The target was the bacterial addiction module toxin RelE.

Target sequence: MKVIVRAKAKDDIDDLFAWIAKDNSTVAIKMVVNVHAHINRLETDGLAHMGHAGTVAGTLELVVYPYIIVYKVYERREIVIISVVHGARNR

Starting nanobody, numbered sequentially along the chain: QVQLVESGGGLVQAGGSLRLSCVVSGSISSTSIMGWYRQAPGKQRELVAAILSSGTQAYVDSVKGRFTISKDNAKKTVYLQMNSLKPEDTADYFCNLYTNIGGVPNVWGQGTQVTVSS

All structures and effects were computed rather than measured, with each outcome drawn from a comparison of predicted interfaces.

## Trial 1: positions 99 and 100

Glutamine in place of Thr99 and alanine in place of Asn100, in the binder's CDR3, gave a large predicted gain. Position 99 had no stable contact before or after. Ala100 still rested against target Asn40 but lacked the asparagine's backbone hydrogen bond to it and contact with target Ala37. The contacts did not explain the gain, and both substitutions passed into the new parent.

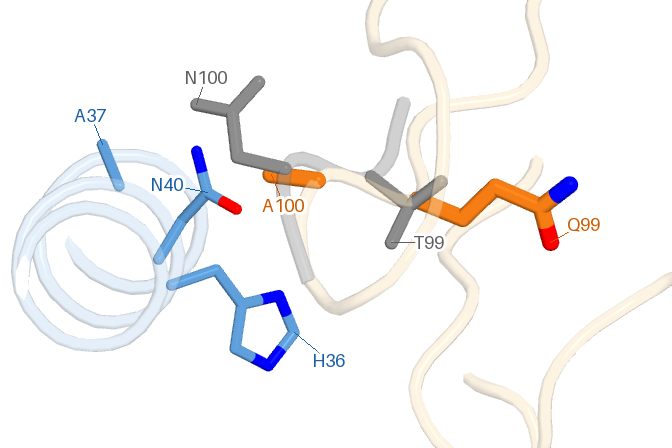
Ala100 and Gln99 with target His36, Ala37 and Asn40, showing old side chains in gray, new ones in orange and target residues in blue. Dashes in these pictures mark polar contacts in a single prediction; a bond that most other predictions lack is treated as absent in the text.

## Trial 2: positions 52 and 101

Tryptophan in place of Leu52, with threonine in place of Ile101, was predicted to impair binding. In CDR2, leucine had lain against target Asp14 and Phe17; tryptophan also reached Val32 and His36, and the binder shifted. Thr101 gave up the isoleucine's packing against target Val3, His36 and Ile39. Either the added bulk or the lost hydrophobic contact could have been responsible.

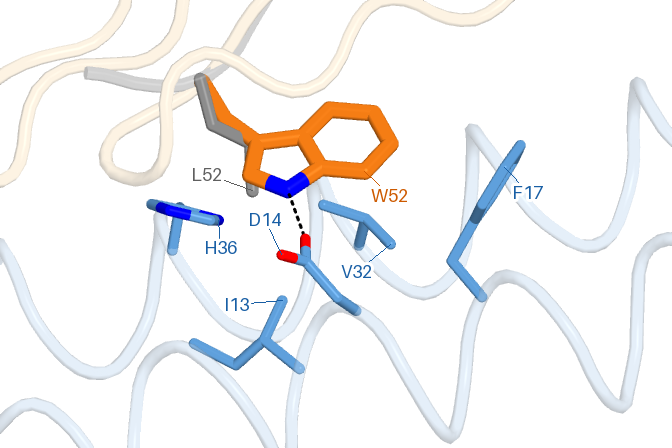
Trp52 with target Asp14, Phe17, Val32 and His36, the parent overlaid on the new pose.

## Trial 3: positions 31 and 54

Predicted affinity decreased sharply with valine in place of Thr31 and tyrosine in place of Ser54. The serine's hydrogen bond to target Asp14 disappeared, and the tyrosine lay against target Val5 and Lys10, formerly the partners of Thr31 in CDR1. Val31 instead met target His36, Ile39 and Asn40, while binder Ile101 lost His36 and Ile39. The ring may have displaced the neighboring loops, although its effect was not isolated.

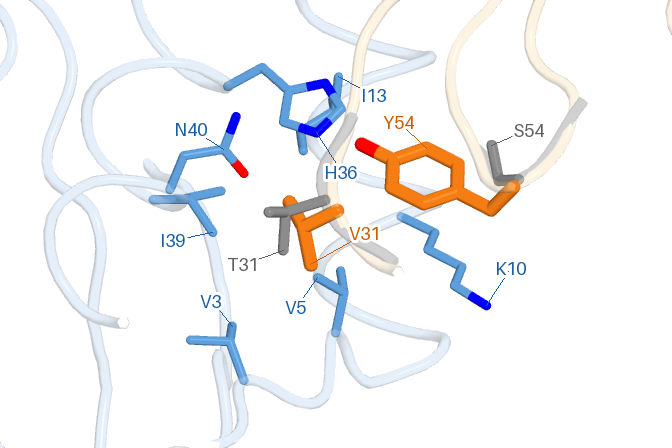
Val31 and Tyr54 with target Val5, Lys10, His36, Ile39 and Asn40, the parent overlaid on the new pose.

## Trial 4: positions 31 and 33

Serine in place of Thr31 and threonine in place of Ile33 were strongly disfavored by the calculation. Position 31 lost its packing against target Val5 and Lys10, and Thr33 only grazed target Val32 and His36, which isoleucine had covered. These smaller, more polar side chains probably left the CDR1 interface underfilled.

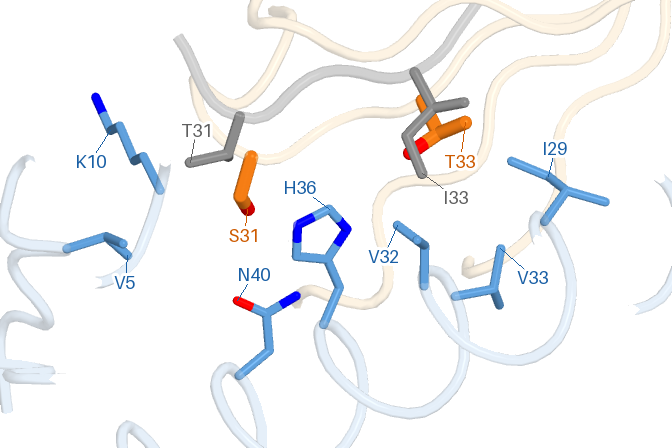
Ser31 and Thr33 with target Val5, Lys10, Val32 and His36.

## Trial 5: position 102

Serine in place of Gly102 produced a predicted loss. Neither CDR3 residue did more than brush the target near Asn40, but binder Thr31, Ile33 and Ala100 all altered their packing. The loop may have depended on the backbone freedom of glycine.

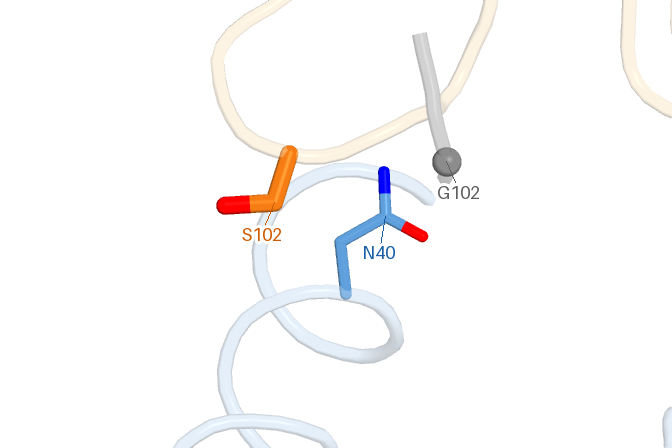
Ser102 with target Asn40, the parent overlaid on the new pose.

## Trial 6: position 31

Arginine in place of Thr31 was computed to be unfavorable. The long side chain left target Val5 and Lys10 to lie against His36, hydrogen-bond to Asn40 and form a salt bridge with Glu43. Meanwhile, binder Ser30 lost its hydrogen bond to target Lys10. The new polar contacts apparently did not repay what was surrendered.

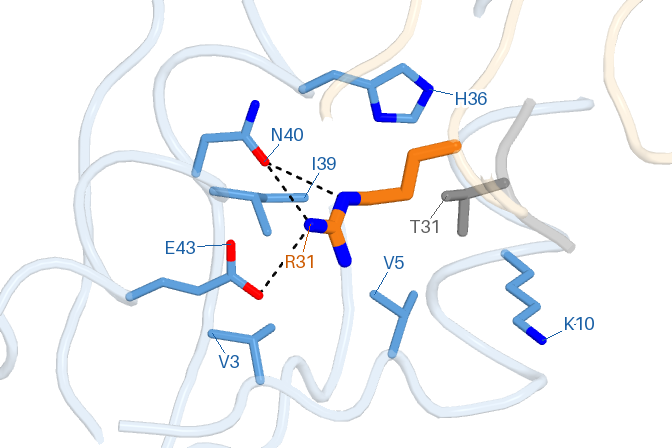
Arg31 with target Val5, Lys10, His36, Asn40 and Glu43.

## Trial 7: positions 30 and 31

With aspartate in place of Ser30 and valine in place of Thr31, predicted affinity increased. The serine's hydrogen bond to target Lys10 became a salt bridge. Valine, shaped like threonine but nonpolar, kept target Val5 and Lys10 and added His36. Either could have helped, and the result pointed to tyrosine, alone or paired with valine, as the liability in trial 3. This design became the parent.

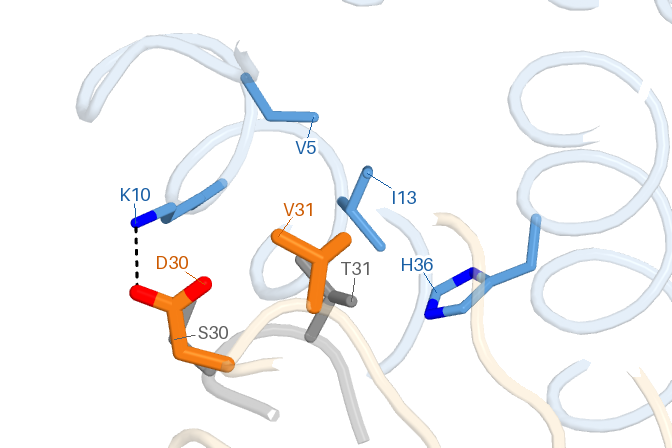
Asp30 and Val31 with target Val5, Lys10 and His36.

## Trial 8: position 98

Asparagine in place of Tyr98 was predicted to improve binding and was carried forward. The CDR3 tyrosine had lain across target Val33, His36 and Ala37; asparagine kept Val33 and hydrogen-bonded to His36. Binder Ile33 also gained packing against target Phe17 and His36, suggesting that a compact polar residue let the helical surface settle more snugly.

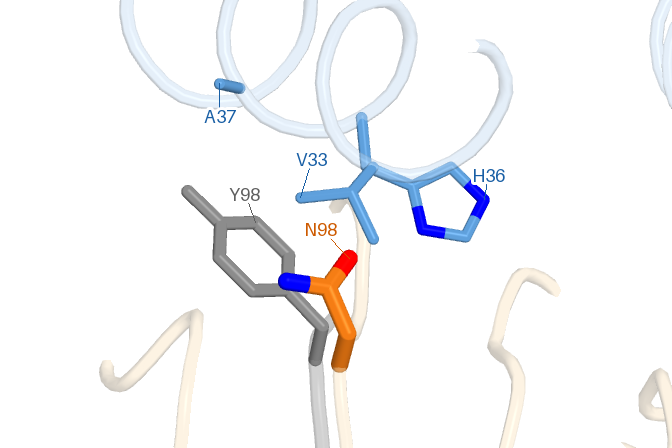
Asn98 with target Val33, His36 and Ala37.

## Trial 9: positions 32 and 57

Asparagine in place of Ser32 and threonine in place of Gln57 left predicted affinity essentially unchanged. Before and after, these positions only skimmed target His36 and Phe17, respectively, consistent with peripheral roles. The parent was retained.

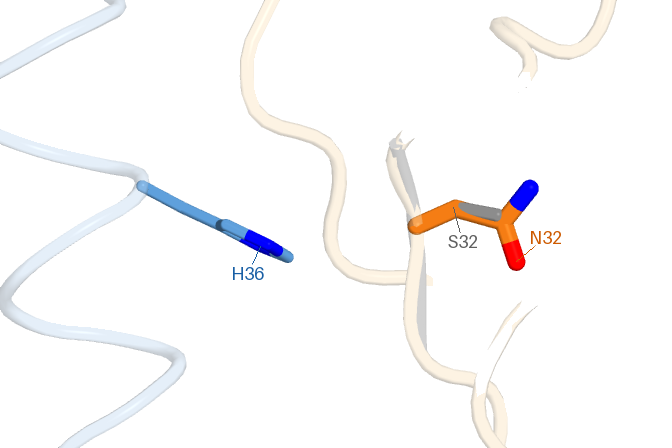
Asn32 with target His36.

## Trial 10: positions 54 and 105

Arginine in place of Ser54, with valine in place of Pro105, was computed to be about neutral and was not kept. Arginine traded the hydrogen bond to target Asp14 for packing there and a salt bridge with target Asp11, but its approach to the positive target Lys10 may have canceled any benefit. Valine, like proline, lay against target Asn40.

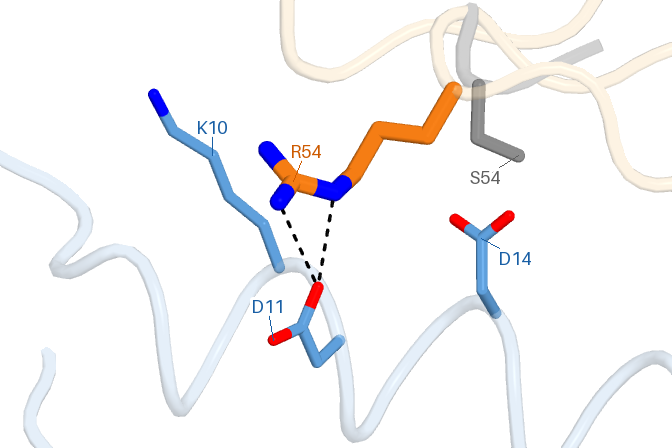
Arg54 with target Lys10, Asp11 and Asp14.

## Trial 11: positions 101 and 104

Leucine in place of Ile101 and aspartate in place of Val104 were favored by the calculation, and both entered the parent. Leucine kept target Val3 and Glu43 and added Ile39. The backbones of binder Gln99 and Leu101 took over from Ala100 in hydrogen-bonding to target Asn40. Position 104 had no persistent contact in either form, so leucine seemed the likelier contributor, though an indirect effect of aspartate remained possible.

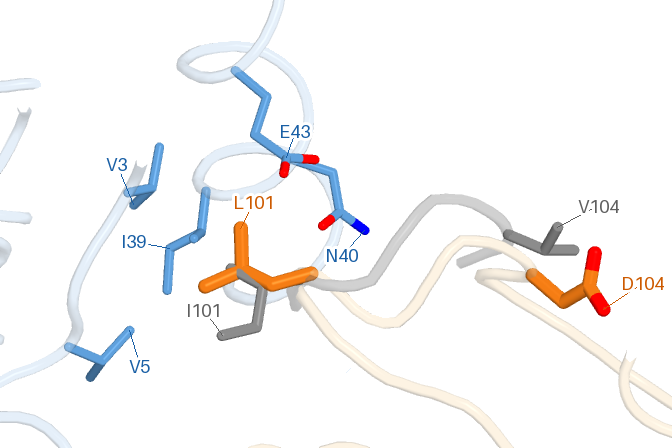
Leu101 and Asp104 with target Val3, Ile39, Asn40 and Glu43.

## Trial 12: positions 58 and 101

Serine in place of Ala58 and tryptophan in place of Leu101 brought a predicted loss. In CDR2, serine preserved the contact with target Phe17 and added a hydrogen bond to target Ser25. Tryptophan kept target Val3 but forfeited packing against Ile39 and Glu43 and the backbone bond to Asn40, suggesting that the indole fitted poorly.

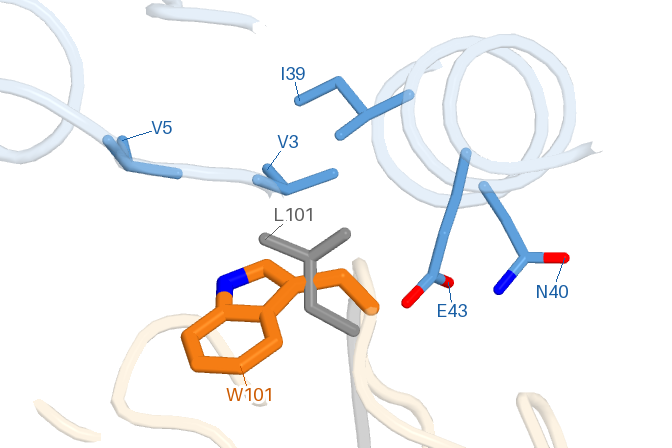
Trp101 with target Val3, Ile39, Asn40 and Glu43.

## Trial 13: positions 52 and 100

Predicted affinity decreased with phenylalanine in place of Leu52 and proline in place of Ala100. Both retained their predecessors' packing, and Phe52 added target Ile13. However, binder Gln99 and Leu101 lost their backbone bonds to target Asn40, and Leu101 left target Ile39. Proline may have constrained the loop unsuitably, although an aromatic residue at 52 had also accompanied the loss in trial 2.

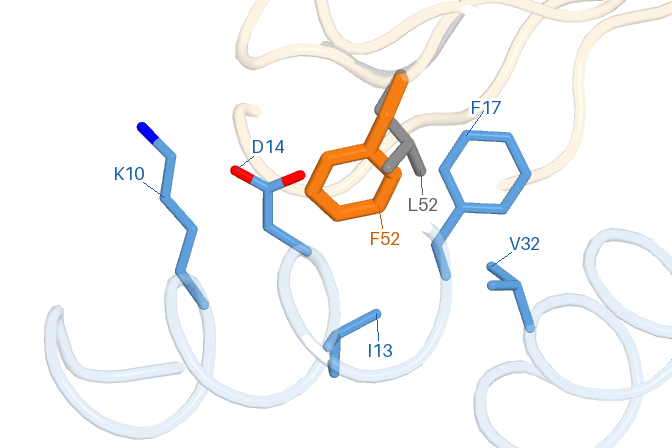
Phe52 with target Ile13, Asp14 and Phe17.

## Trial 14: position 33

Glutamine in place of Ile33 was predicted to impair binding. Isoleucine had nestled among target Phe17, Ile29 and Val32, whereas glutamine made only glancing contacts. The backbone bonds from binder Gln99 and Leu101 to target Asn40 were also lost. As with threonine in trial 4, a polar side chain appeared ill suited to this hydrophobic patch.

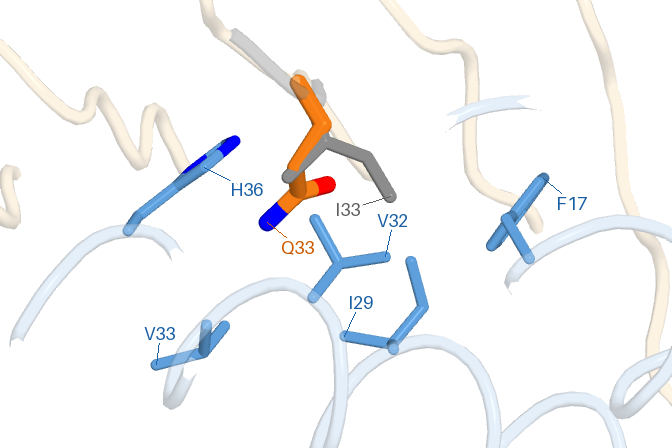
Gln33 with target Phe17, Ile29 and Val32.

## Trial 15: position 98

Phenylalanine in place of Asn98 was computed to be highly unfavorable. The ring covered target Val33, His36 and Ala37, as tyrosine once had, but lacked the hydrogen bond to His36. Asparagine had now outperformed both aromatics, implying that a small polar partner mattered more here than broad packing.

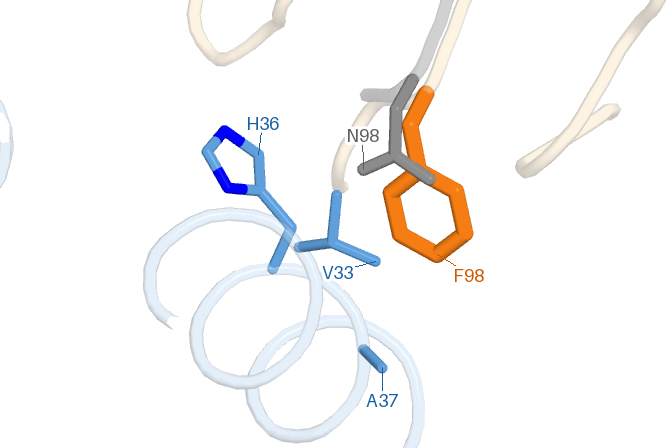
Phe98 with target Val33, His36 and Ala37.

## Trial 16: positions 31 and 54

Tryptophan in place of Val31 and glutamine in place of Ser54 gave a large predicted loss. Tryptophan still met target Val5 and Lys10, but binder Asp30 lost its salt bridge to that lysine. Glutamine exchanged the hydrogen bond to target Asp14 for one to the Lys10 backbone. Crowding around the lysine was a plausible cause, attributable to either substitution or both.

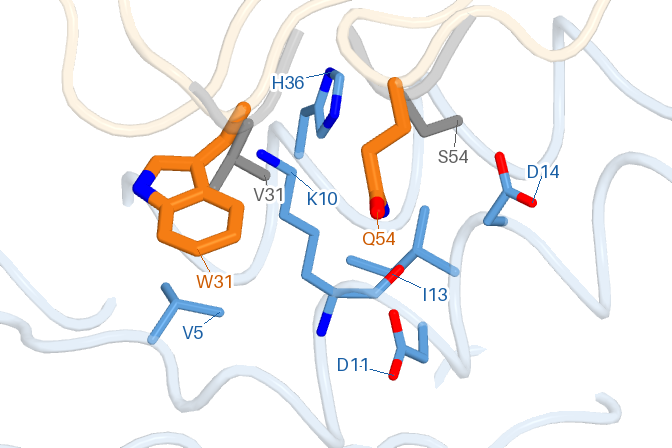
Trp31 and Gln54 with target Val5, Lys10 and Asp14.

## The resulting design

The best design came from trial 11 and showed a large predicted gain over the start, with a confidently modelled interface. It carried Asp30, Val31, Asn98, Gln99, Ala100, Leu101 and Asp104.

Final sequence: QVQLVESGGGLVQAGGSLRLSCVVSGSISDVSIMGWYRQAPGKQRELVAAILSSGTQAYVDSVKGRFTISKDNAKKTVYLQMNSLKPEDTADYFCNLNQALGGDPNVWGQGTQVTVSS

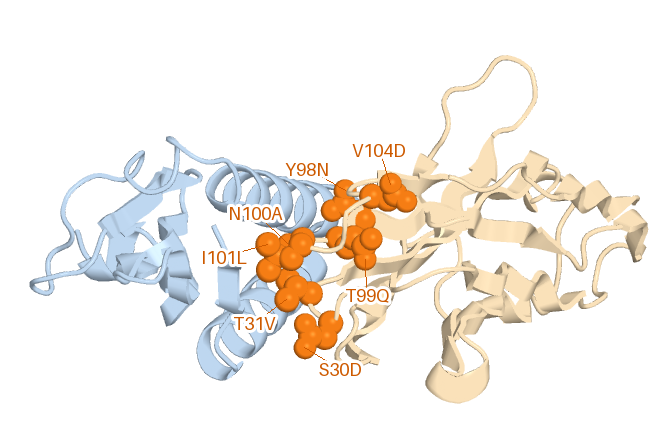
The final complex, with the target in pale blue, the binder in pale orange and side chains that differ from the start as orange spheres.

The predictions favored modestly sized side chains matched to the mostly helical site on RelE. In CDR1, this meant an acidic residue at 30 facing target Lys10, valine at 31 against target Val5, and isoleucine at 33 on the patch formed by target Phe17, Ile29 and Val32. Binder Leu47, Ala50, Leu52 and Ala58 extended the nonpolar cover, while Ser54 and Thr56 offered hydroxyls to target Asp14. In CDR3, the preference was for asparagine at 98 bonding to target His36, alanine at 100, leucine at 101 against target Val3 and Ile39, glycine at 102, and a backbone able to hydrogen-bond to target Asn40.

The calculations disfavored polar residues at binder position 33, aromatic rings at 98, arginine at 31 and serine at 102. Aromatics at 31, 52, 54 and 101 also accompanied predicted losses, though each was tested only alongside another substitution.